Side-chain replacements in a nanobody modelled against formate dehydrogenase subunit delta

The target is formate dehydrogenase subunit delta from Spongiibacteraceae, possibly a single domain of it.

Target sequence: MTNVTTNTLDSAEHLVRMANSIAENLRHGASSDSDAAQQVAHHLRRFWAGSMKTQLKQYVLAGGQGLSDVARQAIDLIG

Starting nanobody: EVQLVESGGGVVQPGGSLRLSCVASRISESDLPIAWYRQTPGNQRDWLATILSNGETFYADSVKGRFTVSRDNAKNTVYLQMNSLRPEDTALYYCRDFDPDYWGQGTLVTVSS

Folding the sequences together gives this model.
């Protein structure tokens, strides 16, 4: 019998979608990608759980597929 | 540590509405994000919505405009208002806390004519 892990947590996928959404919203009012990334980093520091930030950093280290440039820059800025 | 209990599931006809509740039992601080997921048999859990402590909300495209997540921090409760329900919304609905990474037991929603 083949065991299939059907309940594996996939928290990174929705974190990517959330980070991209925040980045797009904040980019609208920013003067540059770098300025937007700073604002996104500030948002992540204030409102995301530590485990969410850790998971997102690990996702970037594994390649960060699907993250926008602004979101990726922001994740680098939070450490 | 947070423990989560979902309620409010039931049987409803297509086009109907339900409000689900997720009560966070106190062990850790309650300012962490809460998300809603659903699962049908044999499939992965699908993310539906997340609410942050500041009230910001995020939705999967499949439910945007029909579902609304909200929170009442005084009651340690997050709600999922589900409107315009369709048979494909039939699923076991879970809330999730991200620290510690906890899921509730789920509440069943059946949308059937």
């Amino acid at each position: 019998m083949t065991n299939v892990t059907t309940n594996t947590l996939d928290s990174a996928e929705h974190l990517v979608r959330m980070a991209n959404s925040i980045a797009e919203n904040l980019r609208h009012g920013a003067s540059s990608d770098s300025d937007a990334a700073q604002q996104v980093a500030h948002h992540l520091r204030r409102f995301w759980a530590g485990s969410m930030k850790t998971q997102l950093k690990q996702y970037v280290l594994a390649g960060g597929q699907g993250l926008s440039d602004v979101a990726r820059q922001a994740i680098d800025l939070i450490g | 540590e947070v423990q989560l209990v979902e309620s409010g599931g039931g049987v409803v006809q297509p086009g109907g509405s339900l409000r689900l509740s997720c009560v966070a039992s106190r062990i850790s601080e309650s300012d962490l994000p809460i998300a809603w997921y659903r699962q049908t048999p044999g499939n992965q859990r699908d993310w539906l919505a997340t609410i942050l402590s500041n009230g910001e909300t995020f939705y999967a495209d499949s439910v945007k405009g029909r579902f609304t997540v909200s929170r009442d921090n005084a009651k340690n409760t997050v709600y999922l208002q589900m409107n315009s329900l369709r048979p494909e919304d039939t699923a076991l609905y879970y809330c999730r806390d991200f620290d510690p990474d906890y899921w509730g037991q789920g509440t069943l929603v059946t949308v059937s004519s």

The site is largely helical, including the target's His14, Arg17, Met18, Ile22, His43, Phe47, Ser51 and Met52, with Trp48 and Ala49 in a loop. Numbering is sequential along each chain and follows no antibody scheme. All structures and binding outcomes here are computed, not measured. Each candidate is compared with the parent, the best design up to that point.

1. This candidate has methionine in place of Leu32, a CDR1 residue with no steady target contact. It is predicted to bind far worse and is dropped. No reliable pose emerges, and contacts do not explain the loss, though leucine may support the loop's shape.

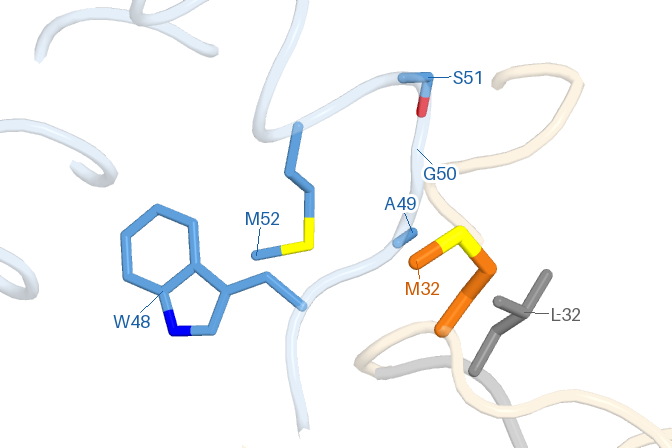
Methionine in place of Leu32, overlaid on the parent's pose near target Trp48 to Met52, with the old side chain gray, the new orange and target residues blue. Throughout, dashed lines are the polar contacts of just the one model drawn; a bond that most other predictions lack is treated as absent in the text.

2. Tyrosines stand in place of Phe58 (CDR2) and Phe98 (CDR3). Phe58 rests against the target's Met18, Ser21 and Ile22; Phe98 meets its His14 and Met52 and makes a backbone hydrogen bond to its Ser51. The pair is expected to enhance affinity, and both are carried forward. These contacts persist, Tyr98 adds a hydrogen bond to His14, and the binder's Asp99 now engages target Ala49, Gly50 and Ser51. The added polar contacts may account for the gain, although neither replacement is tested alone here.

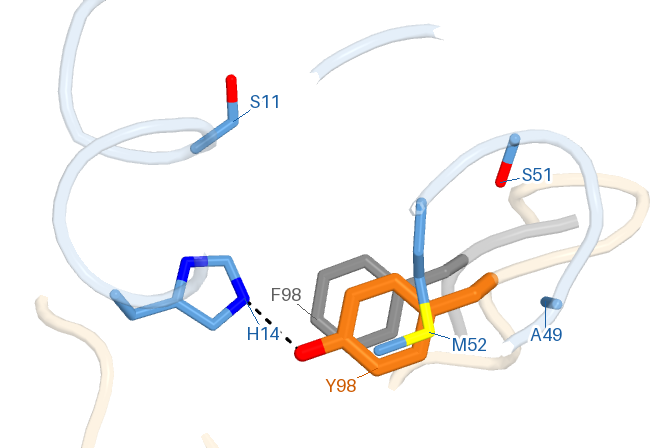
Tyrosine in place of Phe98, with target His14, Ser51 and Met52.

3. Aspartates go in place of Glu29 and Asn54, methionine in place of Glu56, and phenylalanine in place of Tyr58. Glu29 in CDR1 has no steady contact. In CDR2, Asn54 touches target Phe47, Glu56 hydrogen-bonds to target His43, and Tyr58 covers target Met18, Ser21 and Ile22. Predicted to bind better, this candidate becomes the parent. Asp54 takes over the bond to His43, Met56 lies against Ile22 and His43, Phe58 keeps the same partners, and Asp29 makes no lasting contact. Adding nonpolar contact while preserving the histidine bond plausibly helps, but no single replacement can be credited.

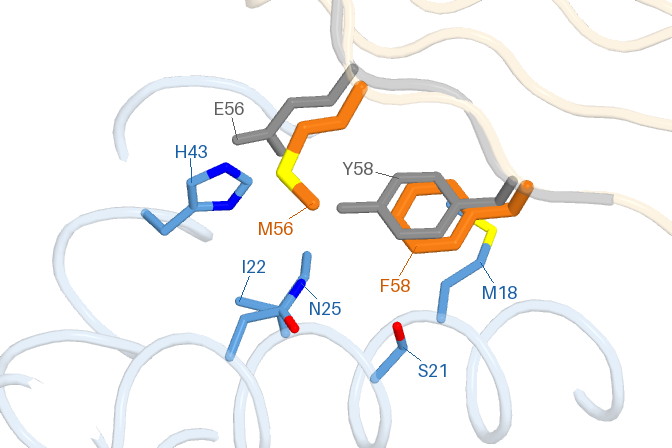
Phenylalanine in place of Tyr58 and methionine in place of Glu56, with target Met18, Ile22 and His43.

4. Phenylalanine is tried in place of Leu52, which sits in CDR2 against the target's Met18 and Trp48. Predicted affinity is essentially unchanged, so leucine stays. The ring also reaches target His43, Phe47 and Met52, but the binder's Pro33 loses target Ala49 as neighboring contacts shift. There seems to be room for a larger hydrophobic group, without net benefit.

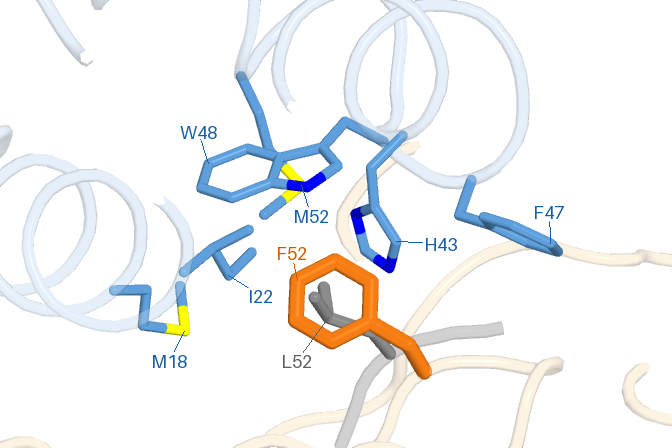
Phenylalanine in place of Leu52, with target Met18, Phe47 and Trp48.

5. The candidate carries aspartate in place of Pro33, alanine in place of Leu52, asparagine in place of Ser53 and isoleucine in place of Asp54. Pro33 in CDR1 contacts target Trp48, Ala49 and Met52, and Leu52 contacts target Met18 and Trp48. Ser53 hydrogen-bonds to the target's Phe47 backbone, and Asp54 to its His43. The set is expected to reduce affinity sharply and is discarded. No dependable pose results. A charge facing nonpolar residues, lost packing or lost hydrogen bonds could each contribute.

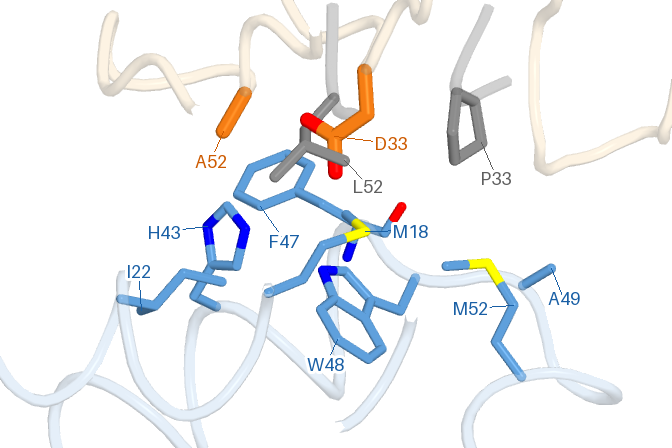
Aspartate in place of Pro33 and alanine in place of Leu52, with target Trp48, Ala49 and Met52.

6. Phenylalanine returns in place of Tyr98, which hydrogen-bonds to the target's His14 and Ser51 and leans on its Met52. Binding is predicted to be much worse, and tyrosine is retained. The ring's packing and the backbone bond survive, but the His14 bond goes, as does contact between binder Leu52 and target Trp48. Since only a hydroxyl is removed, its bond to the histidine probably matters, which also fits the gain in candidate 2.

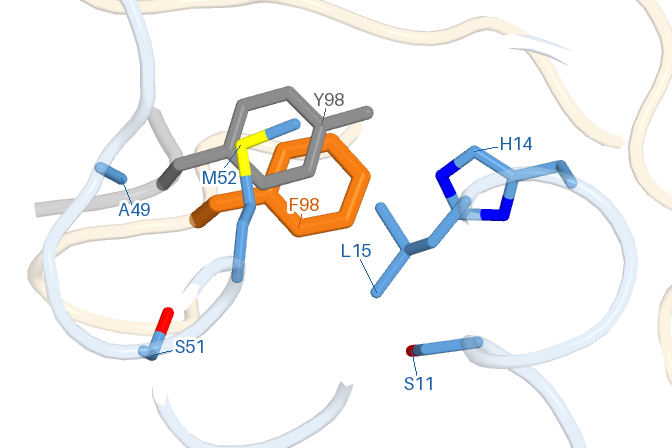
Phenylalanine in place of Tyr98, with target His14, Ser51 and Met52.

7. Phenylalanine in place of Asp54 accompanies asparagine in place of Tyr98. The old residues hydrogen-bond to target His43 and His14, respectively. A large reduction in affinity is expected, and the parent stands. The complex cannot be modelled with confidence. Both histidine bonds may be forfeited, since phenylalanine has no polar group and asparagine lacks tyrosine's reach.

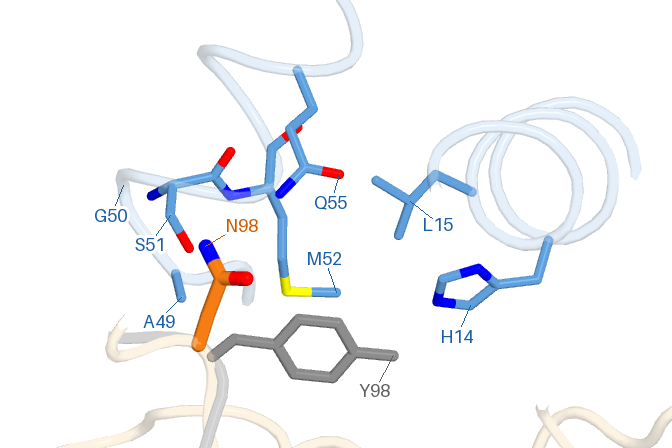
Asparagine in place of Tyr98, overlaid on the parent's pose near target His14 and Met52.

8. Arginine is placed at position 54 in place of the aspartate, which bonds to the target's His43 and touches its Phe47. This candidate is predicted to bind far worse and is set aside. Arg54 still meets Phe47, but loses the histidine bond and approaches target Arg46. The salt bridge from binder Asp61 to target Arg17 also disappears. Repulsion between the neighboring positive charges is a likely contributor.

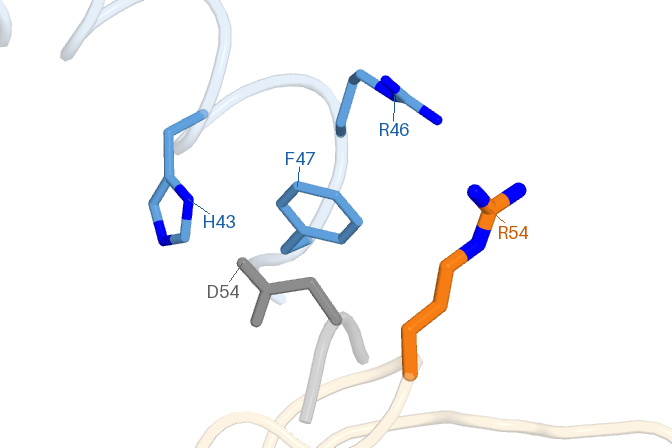
Arginine in place of Asp54, with target His43, Arg46 and Phe47.

9. The replacements are proline in place of Leu52, glutamate in place of Asp54, glutamine in place of Met56 and serine in place of Arg96. The three old CDR2 residues together contact target Met18, Ile22, His43, Phe47 and Trp48, while Arg96 in CDR3 only grazes target His14 and Gln55. Predicted binding is much worse, so none is kept. The pose is uncertain. Proline may distort CDR2 and glutamine may weaken nonpolar packing, but the effects cannot be separated.

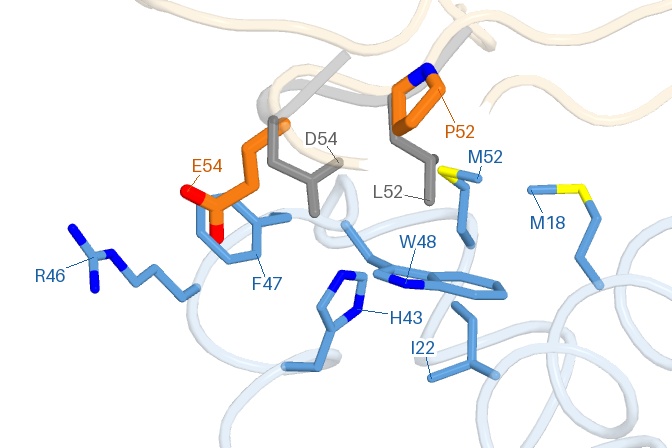
Proline in place of Leu52 and glutamate in place of Asp54, overlaid on the parent's pose near target His43 and Trp48.

10. Methionine is tested in place of Tyr98, the partner of target His14, Ser51 and Met52. It is expected to reduce affinity greatly, and the parent is unchanged. Met98 keeps the Ser51 and Met52 contacts but leaves His14 altogether, and binder Leu52 again loses target Trp48. As with phenylalanine, hydrophobic contact alone appears insufficient.

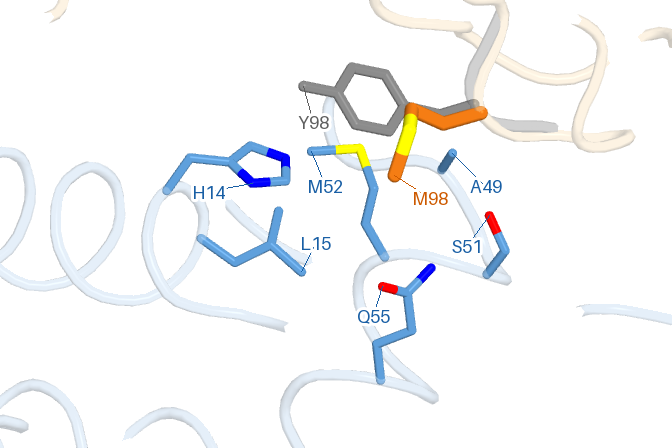
Methionine in place of Tyr98, with target His14, Ser51 and Met52.

11. This candidate has isoleucine in place of Ser53, which touches the target's Phe47 and hydrogen-bonds to its backbone. It is predicted to bind worse, and serine remains. Ile53 still lies against Phe47 but lacks the bond, suggesting that added nonpolar bulk does not make up for the hydroxyl.

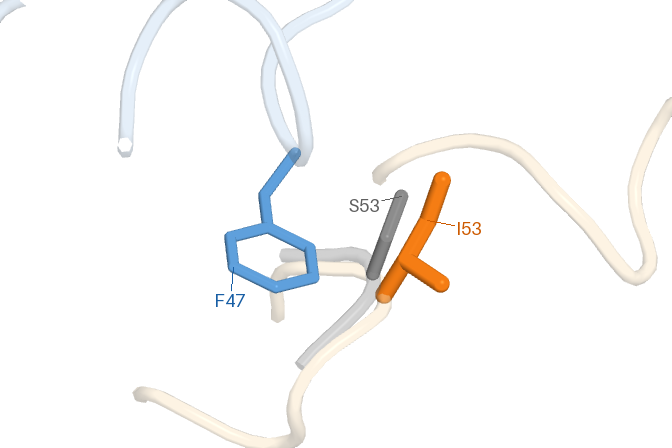
Isoleucine in place of Ser53, with target Phe47.

12. Tyrosine appears alone in place of Phe58, which covers target Met18, Ser21 and Ile22. The expected result is a steep reduction in affinity, so phenylalanine is kept. Tyr58 has the same partners, and the binder's Tyr37 and Trp47 even gain contacts, leaving the loss unexplained. Tyrosine was part of the improvement in candidate 2, so its cost may depend on the surrounding residues or may have been masked there.

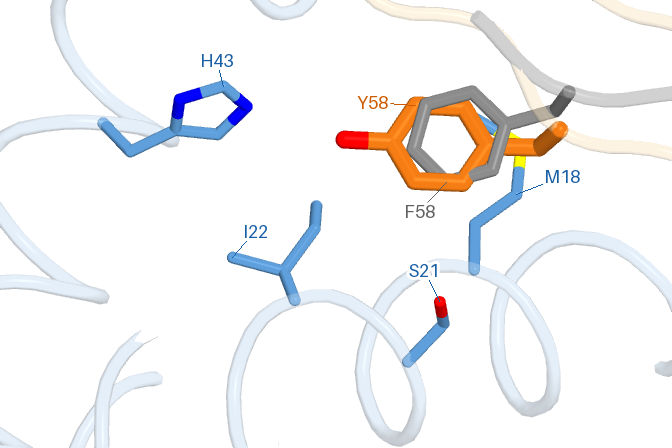
Tyrosine in place of Phe58, with target Met18, Ser21 and Ile22.

13. Asparagine in place of Leu52 is paired with tyrosine in place of Ser53. The old residues contact target Met18 and Trp48, and target Phe47, respectively. The pair is predicted to bind far worse and is abandoned. No convincing pose is found. An amide may suit the hydrophobic patch poorly, and tyrosine may be too large to mimic serine's bond.

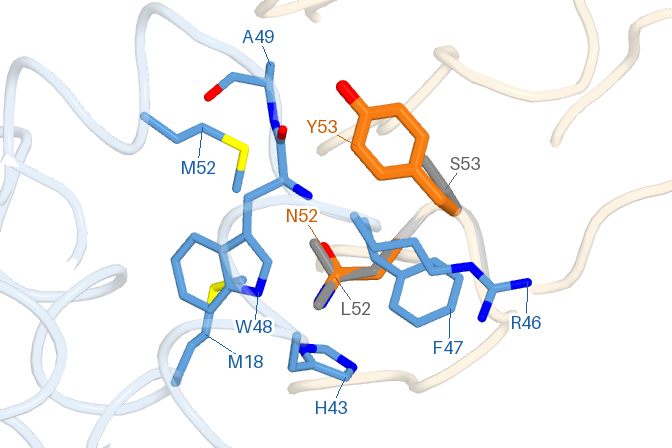
Asparagine in place of Leu52 and tyrosine in place of Ser53, overlaid on the parent's pose near target Phe47 and Trp48.

14. Asparagine is introduced in place of Pro100, a CDR3 residue without steady target contact. The replacement is expected to enhance affinity and is carried forward. Asn100 makes no steady contact either, so the interface offers no direct explanation. Removing proline's constraint may let the adjacent Tyr98 and Asp99 settle more favorably.

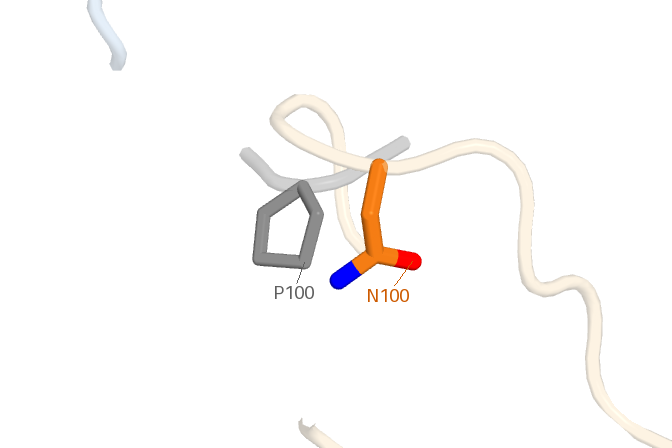
Asparagine in place of Pro100, with no target residue near enough to be drawn.

15. The candidate combines methionine in place of Leu52, tyrosine in place of Phe58, valine in place of Tyr59 and glutamate in place of Asp99. Leu52 and Phe58 share target Met18, Tyr59 brushes target Arg17, and Asp99 hydrogen-bonds to target Gly50 and Ser51. Binding is predicted to be far worse, and the parent is retained. There is no trustworthy pose. Tyr58 was already unfavorable alone, and the longer glutamate may misalign Asp99's bonds.

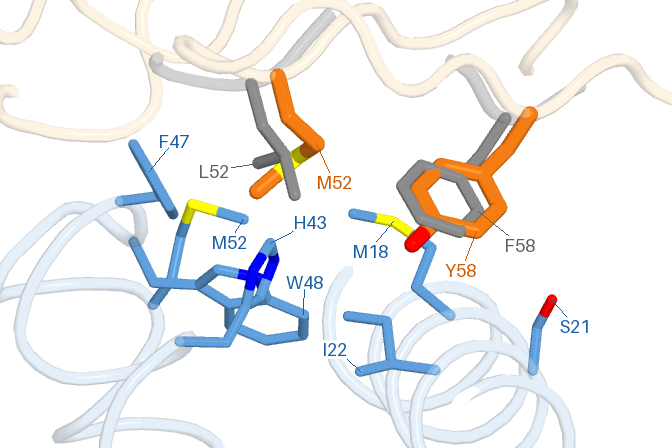
Methionine in place of Leu52 and tyrosine in place of Phe58, with target Met18, Ile22 and Trp48.

16. Leucine stands in place of Pro33, methionine in place of Thr50, valine in place of Phe58 and tyrosine in place of Asp99. Pro33 meets target Ala49 and Met52, Thr50 (CDR2) and Phe58 meet target Met18, and Asp99 bonds to target Gly50 and Ser51. These replacements are expected to reduce affinity severely and are not adopted. The model settles on no reliable pose. Altered packing and loss of the carboxylate are both possible causes.

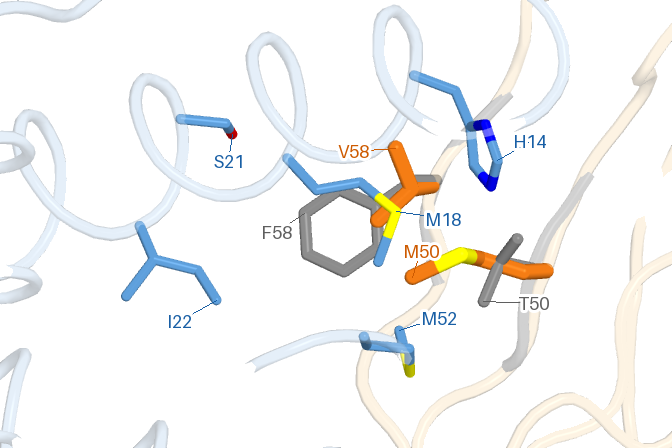
Valine in place of Phe58 and methionine in place of Thr50, overlaid on the parent's pose near target Met18 and Ile22.

Candidate 14 is the best design overall. It differs from the start by Asp29, Asp54, Met56, Tyr98 and Asn100, has a confidently modelled interface, and is predicted to bind far better.

Final nanobody: EVQLVESGGGVVQPGGSLRLSCVASRISDSDLPIAWYRQTPGNQRDWLATILSDGMTFYADSVKGRFTVSRDNAKNTVYLQMNSLRPEDTALYYCRDYDNDYWGQGTLVTVSS

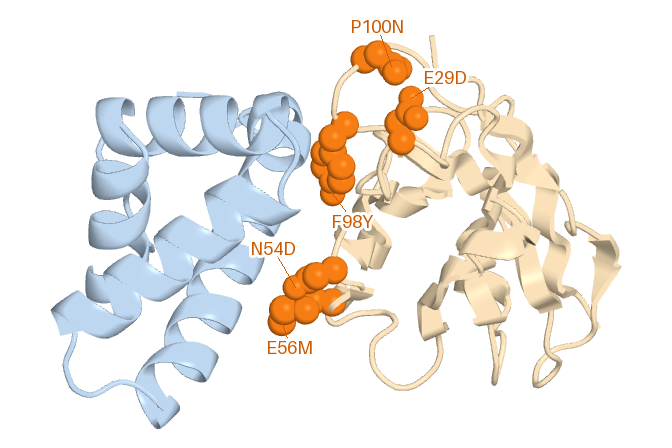
The final complex, with the target pale blue, the binder pale orange and side chains that differ from the start as orange spheres.

The predictions favor a hydrophobic center ringed by hydrogen bonds. The binder's Pro33, Thr50, Leu52 and Phe58 together cover the target's Met18, Ile22, Trp48, Ala49 and Met52, and position 52 accepts either leucine or phenylalanine. Around them, the favored residues are tyrosine at 98 for target His14, serine at 53 for the target's Phe47 backbone, and aspartate at 54 for target His43. Binder Asp99 bonds to target Gly50 and Ser51, and framework Asp61 pairs with target Arg17, though neither was replaced alone.

The predictions argue against a positive charge at 54, nonpolar replacements at 53 or 98, tyrosine at 58 in the improved design, and methionine at 32. Positions without steady contacts also deserve attention, since asparagine is favored over proline at 100.